The target, a thioredoxin family protein from Bacillaceae: MNDKKSIIYFYTKNNCKLCEDVKQLLQILQMDYQFTIVEQNIYKNDTLLEKYFLHIPVVKAGDMEISAEEISFATLEQFLQEHLT

The starting binder, a nanobody: QVQLVESGGGLVQAGGSLTLSCVASGRTDGIENEGWFRQAPGKEREFVAAIEWIEGRTNYADSVKGRFTISRDDAKNTVYLQMNSLKPEETAVYYCAALAFYLIGGKLRPPPYWGQGTQVTVSS

Predicted starting complex, target first:
Amino acid sequence: MNDKKSIIYFYTKNNCKLCEDVKQLLQILQMDYQFTIVEQNIYKNDTLLEKYFLHIPVVKAGDMEISAEEISFATLEQFLQEHLT
Amino acid sequence: QVQLVESGGGLVQAGGSLTLSCVASGRTDGIENEGWFRQAPGKEREFVAAIEWIEGRTNYADSVKGRFTISRDDAKNTVYLQMNSLKPEETAVYYCAALAFYLIGGKLRPPPYWGQGTQVTVSS
Repeated sequence: MNDKKSIIYFYTKNNCKLCEDVKQLLQILQMDYQFTIVEQNIYKNDTLLEKYFLHIPVVKAGDMEISAEEISFATLEQFLQEHLT
Repeated sequence: QVQLVESGGGLVQAGGSLTLSCVASGRTDGIENEGWFRQAPGKEREFVAAIEWIEGRTNYADSVKGRFTISRDDAKNTVYLQMNSLKPEETAVYYCAALAFYLIGGKLRPPPYWGQGTQVTVSS
């Protein structure tokens, strides 16, 4: 029961259909990989906004990030395989 | 494809004002984030101001709060940066940037779009 679990940060904004699509991909991948999604709205934090304004949605595992222009189901799965654990 | 064209740069005395414009053309219906960045000689590009189209939220770098205002005219696909009380250290090339939220070719969104930049020179 204490075999938890990498944290995946997910940087988004409100009313973002693209962000919802990436979240759905992450939720599908949770069926095969163990991680917790921590969703953060960048418009609620000036530091996050400055960093991610041009990149959202962004998925972060540890120090590694993948942004939406790179994300597909396959690339997101590969990203998780490489950076979880 | 989106094209961004900045205008309104020039020479102004310290304490003066300028308004920058960024006109978007092409497939603009998916743009939801726009902002201004600037790059002074020998320095890295830095964030200045942002506007989010759906909820109308704005944010500013601490160094410009209270002096700069970002705004948008939907009918003209134009974002403005009103710059008041300009300081010599704000001399820089100012860039407009935009992020579109639509799919291209199986990807979830395109990379950010950038304008060519407009020079702002603030003389002391």

The site combines target loop residues, including Lys13, Asn15, Phe53 and Leu54, with helix residues such as Leu18, Tyr43, Leu49 and Glu69. The nanobody meets it with its three binding loops, CDR1 to CDR3, and part of its framework. All substitutions are in the binder, which is numbered sequentially rather than by an antibody scheme. Every structure and outcome here is computed, not measured.

## Histidine in CDR1

Is predicted binding tighter or looser after changing asparagine 33 to histidine? Looser. Asn33 rests against target Lys13 and Phe53, and hydrogen-bonds to Tyr43 and the Phe53 backbone. The variant has no reliable placement on the target, so what histidine does here is unclear.

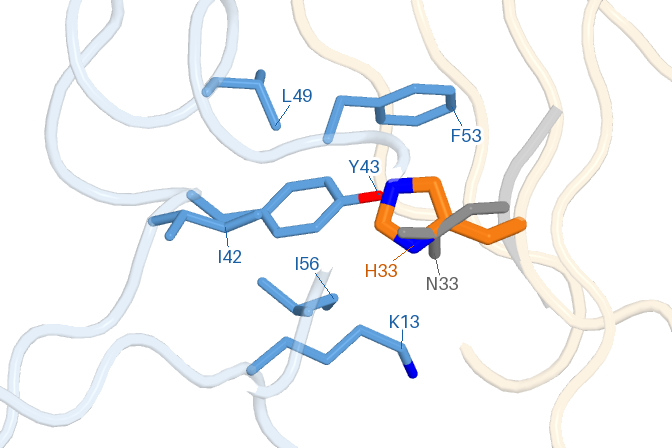
Asparagine 33 to histidine near target Lys13, Tyr43 and Phe53, with the old side chain gray, the new one orange and the target blue. Here and below, any dashes link polar atoms that lie close in one sampled model; the text counts only contacts that most of the models share.

## Positions 32, 33, 103 and 107

With glutamate 32 to leucine, asparagine 33 to glycine, leucine 103 to isoleucine and lysine 107 to glycine, is the binder predicted to be less sticky? Yes, less sticky. Leucine cannot form Glu32's salt bridge to target Lys13, and glycine has no side chain for Asn33's hydrogen bonds. Either loss could matter, while the two CDR3 residues only graze the target to begin with.

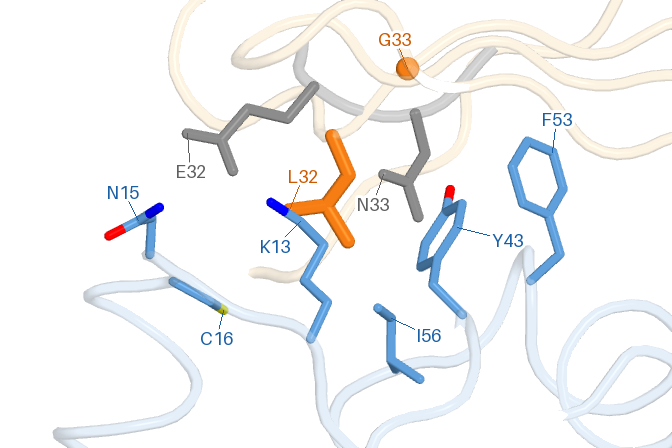
Asparagine 33 to glycine and glutamate 32 to leucine, overlaid on the earlier pose near target Lys13, Tyr43 and Phe53.

## Positions 34, 35, 52 and 110

Is a variant with glutamate 34 to valine, glycine 35 to leucine, glutamate 52 to tryptophan and proline 110 to histidine a worse predicted binder? Yes, it is worse. Of the original four, only Glu52 makes substantial contact, lying against target Tyr43 and pairing with Lys13. Losing that charge may hurt, as may added bulk near target Phe53.

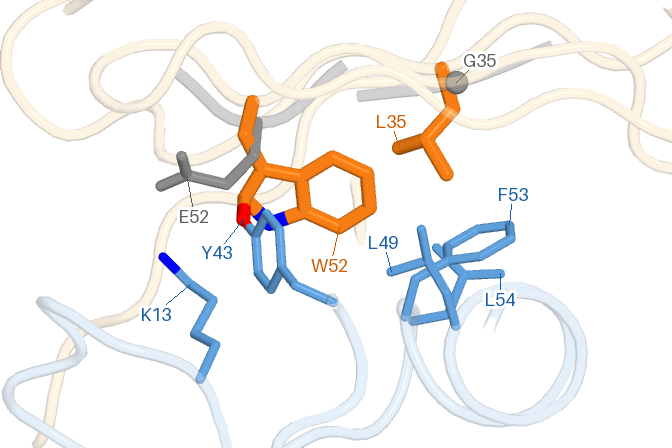
Glutamate 52 to tryptophan and glycine 35 to leucine near target Lys13, Tyr43 and Phe53.

## Positions 33, 55, 107 and 110

With asparagine 33 to threonine, glutamate 55 to phenylalanine, lysine 107 to isoleucine and proline 110 to valine, is modelled binding tightened or loosened? Loosened, by the look of it. Threonine may be too short for Asn33's hydrogen bonds, and phenylalanine's ring cannot replace Glu55's bond to target Asn15. No dependable pose emerges to separate these explanations.

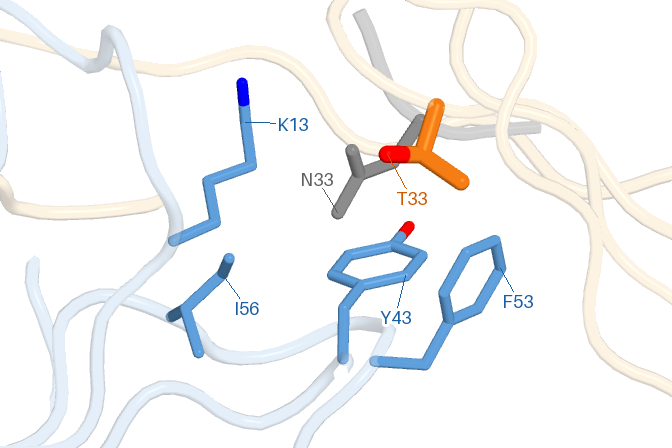
Asparagine 33 to threonine, overlaid on the earlier pose near target Lys13, Tyr43 and Phe53.

## Valine in CDR3

Does arginine 109 to valine leave predicted binding unchanged? Yes, essentially unchanged. Arg109 forms a salt bridge with target Glu69 and hydrogen-bonds to the backbone of His55 and Ile56, whereas valine makes no lasting contact. New packing elsewhere, including binder Leu99 against target Ile56, may compensate. The starting design remains the best so far.

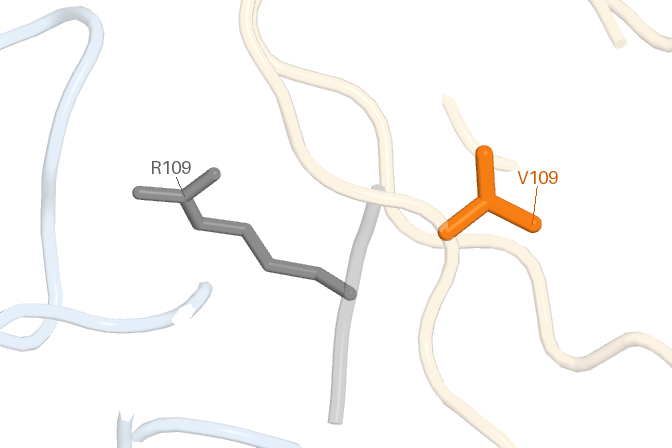
Arginine 109 to valine, with the old binder overlaid on the new pose and no target residue near enough to draw.

## Positions 33, 34, 57 and 112

How does a variant with asparagine 33 to histidine, glutamate 34 to methionine, arginine 57 to serine and proline 112 to alanine stack up on predicted binding? Far ahead, and all four substitutions carry forward.

His33 keeps asparagine's hydrogen bonds and adds packing against target Tyr43. Met34 only brushes target Phe53, as glutamate does, Ser57 gives up arginine's bond to the Tyr43 backbone, and Ala112 preserves the contact with Leu54. Binder Ala50 gains contact with target Tyr43 and Leu49, while two polar links to target Asp46 disappear. Since histidine alone fares worse, the gain seems to depend on its companions, and none can take sole credit.

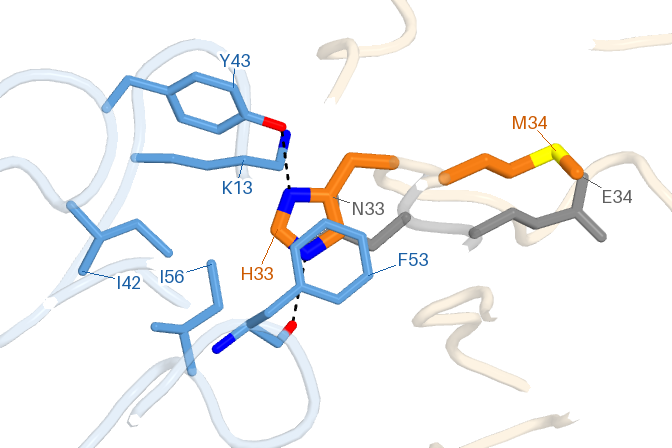
Asparagine 33 to histidine and glutamate 34 to methionine near target Lys13, Tyr43 and Phe53.

## Asparagine in CDR3

Tighter or looser predicted binding after glycine 105 to asparagine? Neither, really. Neither residue holds a contact with the target, which probably explains the indifference. Glycine stays.

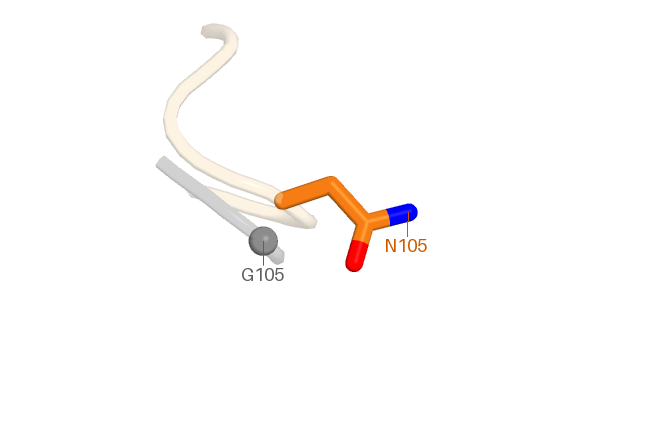
Glycine 105 to asparagine, with no target residue near enough to draw.

## Tryptophan in CDR1

Does histidine 33 to tryptophan make the binder less sticky in the prediction? Yes, much less sticky, and no reliable pose remains. His33 sits against target Tyr43 and Phe53 and hydrogen-bonds to both. Tryptophan's double ring may be too large to keep that geometry.

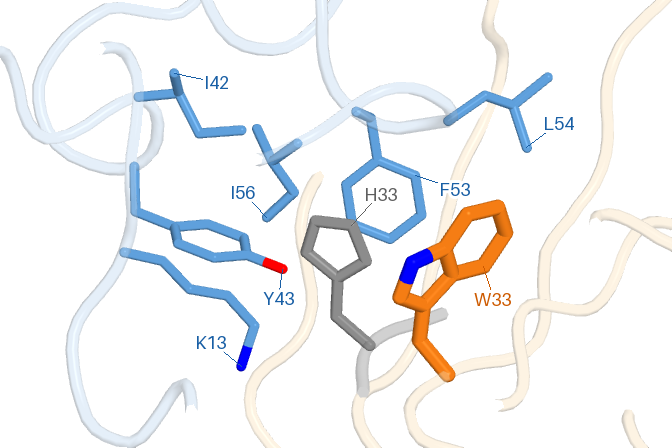
Histidine 33 to tryptophan near target Lys13, Tyr43 and Phe53.

## Positions 35, 52, 57 and 112

Is a variant with glycine 35 to leucine, glutamate 52 to aspartate, serine 57 to methionine and alanine 112 to lysine predicted to bind worse than the best design so far? Yes, far worse. Aspartate keeps the charge that pairs with target Lys13. Leucine might crowd target Phe53, or lysine might bring unwelcome charge beside Leu54, but without a trustworthy pose both are guesses.

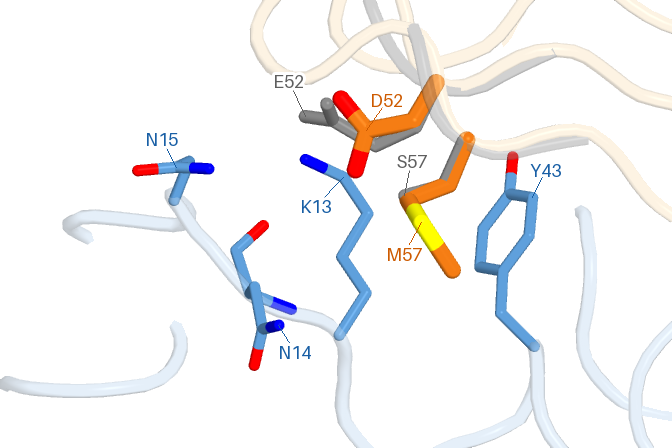
Glutamate 52 to aspartate and serine 57 to methionine, overlaid on the earlier pose near target Lys13, Asn15 and Tyr43.

## Serine in CDR3

With proline 111 to serine, is modelled binding tightened or loosened? Tightened, by the look of it, and this becomes the best design so far. Pro111 rests on target Glu69, while serine has no stable contact. Elsewhere, binder Phe101 gains target Cys16, and binder Leu108 trades target Ala68 for Lys17 and Leu18. Removing proline's rigid ring may let the loop settle differently.

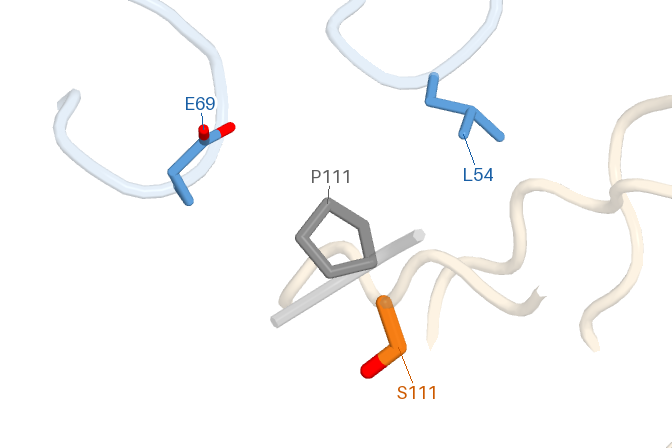
Proline 111 to serine near target Leu54 and Glu69.

## Serine in CDR2

Does isoleucine 51 to serine leave computed binding unchanged? Yes, about unchanged. Ile51 hydrogen-bonds to target Tyr43 through its own backbone, and serine only skims that residue, so this bond appears dispensable. Isoleucine stays.

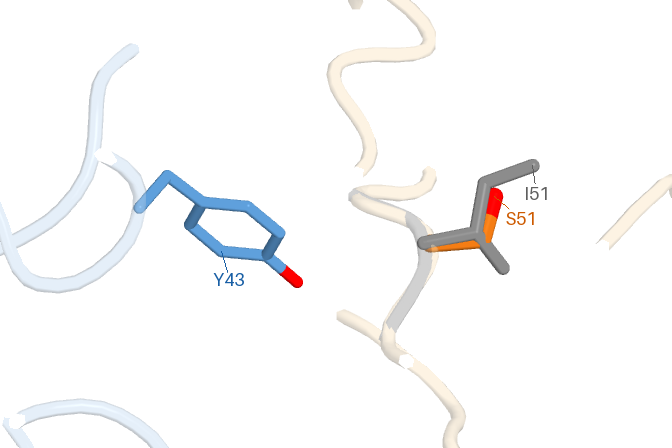
Isoleucine 51 to serine beside target Tyr43.

## Positions 33, 50, 101 and 112

How do histidine 33 to isoleucine, alanine 50 to proline, phenylalanine 101 to asparagine and alanine 112 to arginine together compare with the best design so far? Far behind it on predicted binding. Isoleucine cannot make histidine's side-chain hydrogen bonds, and proline may distort the strand facing target Tyr43, Leu49 and Phe53. Asparagine replaces a ring lying on target Cys16 and Leu18, and arginine puts charge by Leu54. Any of these could contribute.

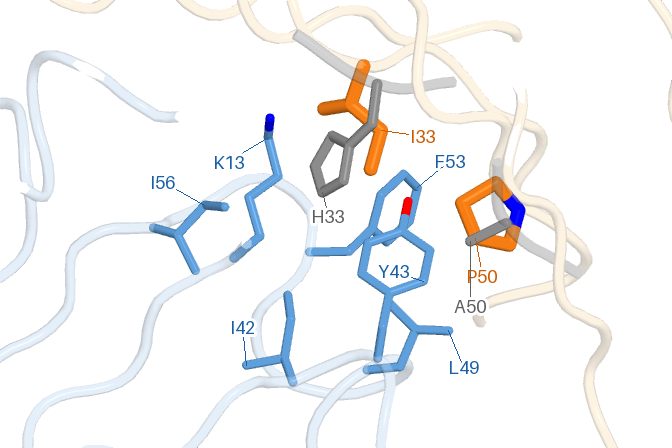
Histidine 33 to isoleucine and alanine 50 to proline near target Tyr43, Leu49 and Phe53.

## Positions 52, 59, 99 and 112

Tighter or looser predicted binding after glutamate 52 to tryptophan, asparagine 59 to tyrosine, leucine 99 to valine and alanine 112 to isoleucine? Much looser. Tryptophan again removes a salt bridge to target Lys13, and tyrosine may not fit where Asn59 bonds to the Tyr43 backbone. Valine shortens a side chain that reaches target Leu54 and Ile56. The effects cannot be separated.

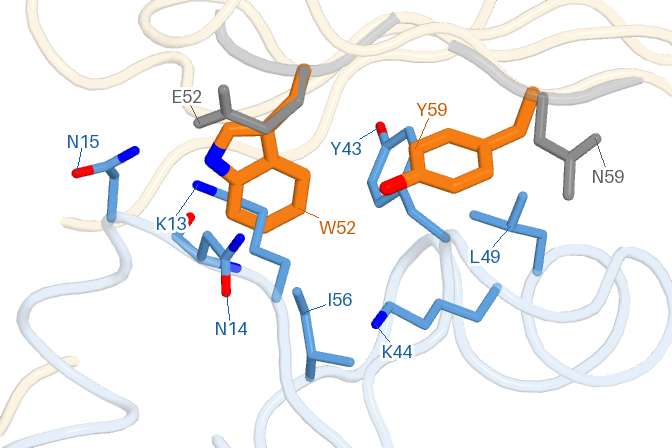
Glutamate 52 to tryptophan and asparagine 59 to tyrosine, overlaid on the earlier pose near target Lys13, Tyr43 and Leu49.

## Positions 32, 34, 52 and 99

With glutamate 32 to aspartate, methionine 34 to tyrosine, glutamate 52 to alanine and leucine 99 to aspartate, is the binder expected to be less sticky? Yes, far less. Of the two acids pairing with target Lys13, one is shortened and the other removed. Asp99 also brings charge to where leucine meets the oily target Leu54 and Ile56, a plausible cost, though no convincing pose confirms it.

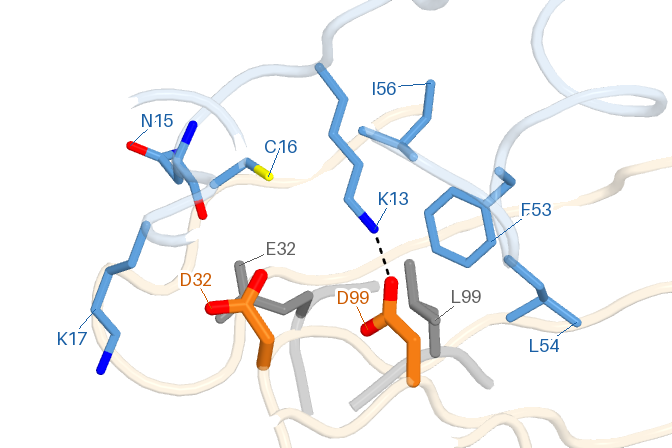
Leucine 99 to aspartate and glutamate 32 to aspartate near target Lys13, Leu54 and Ile56.

## Glycine in CDR3

Is the leucine 99 to glycine variant a worse predicted binder than the best design so far? Yes, far worse. Leucine packs against target Leu54 and Ile56, but glycine scarcely reaches Leu54, and binder Ala97 loses its contact there too. This lone substitution suggests that the hydrophobic patch needs filling, consistent with the variants carrying valine or aspartate here.

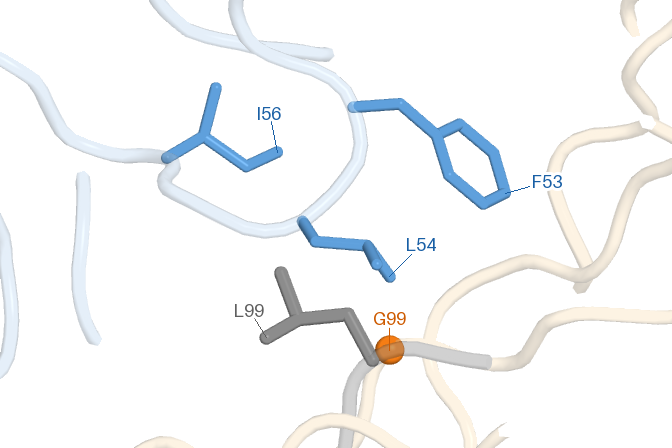
Leucine 99 to glycine near target Phe53, Leu54 and Ile56.

## Tyrosine in CDR2

With isoleucine 54 to tyrosine, is modelled binding tightened or loosened? Seemingly neither. Both side chains lie against target Asn15, and the ring finds no new partner. Isoleucine stays.

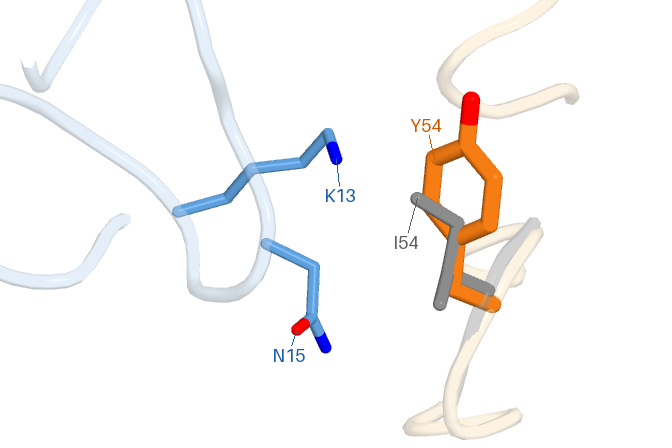
Isoleucine 54 to tyrosine near target Lys13 and Asn15.

## Aspartate in CDR2

Does glutamate 52 to aspartate alone leave predicted binding unchanged? Yes, effectively unchanged, so glutamate stays. The shorter acid keeps the salt bridge to target Lys13 and the packing and backbone hydrogen bond with Tyr43. The drop in the earlier variant containing Asp52 therefore probably comes from its other substitutions.

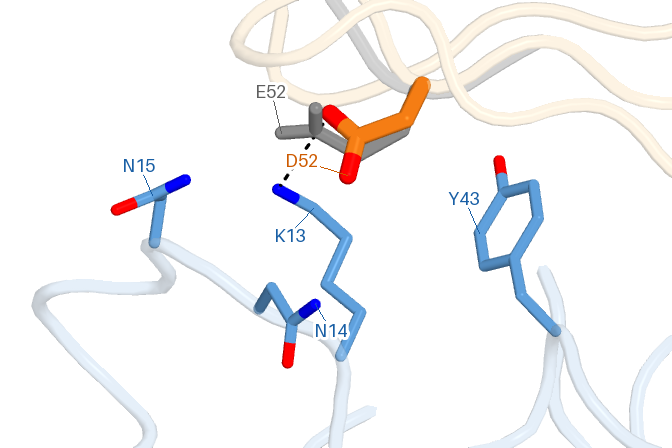
Glutamate 52 to aspartate near target Lys13, Asn15 and Tyr43.

## What the target wants

The best design overall carries His33, Met34, Ser57, Ser111 and Ala112. It has a confidently modelled interface and is predicted to bind far better than the start.

Its sequence: QVQLVESGGGLVQAGGSLTLSCVASGRTDGIEHMGWFRQAPGKEREFVAAIEWIEGSTNYADSVKGRFTISRDDAKNTVYLQMNSLKPEETAVYYCAALAFYLIGGKLRPSAYWGQGTQVTVSS

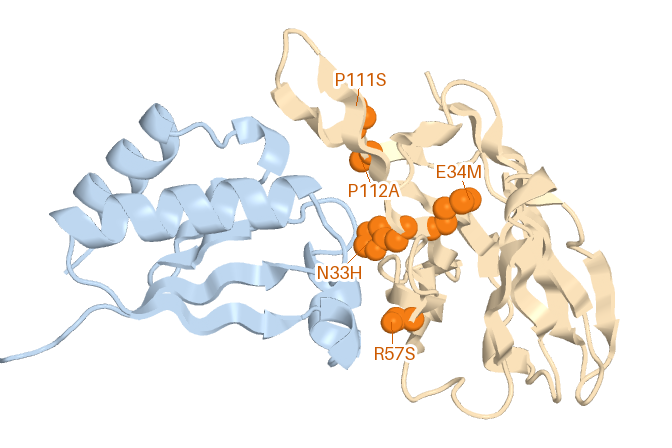
The final complex, with the target pale blue, the binder pale orange and the side chains that differ from the start as orange spheres.

The predictions favor a hydrophobic side chain of leucine's reach at binder position 99, covering target Leu54 and Ile56. At 33 they favor a compact hydrogen-bonding ring against target Tyr43 and Phe53, but histidine pays off only alongside the substitutions at 34, 57 and 112. Either acid serves at 52, joining Glu32 in pairing with target Lys13. Small residues at 50 and 112 and Phe101 against target Leu18 complete the modelled fit, though none is tested alone, and serine is preferred to proline at 111.

Binder positions 51, 54, 105 and 109 tolerate the replacements tried. The clearest things to avoid are tryptophan at 33 and glycine at 99. Removing the acid at 52, placing leucine at 35 or adding positive charge at 112 also looks unfavorable, on the weaker evidence of combined substitutions.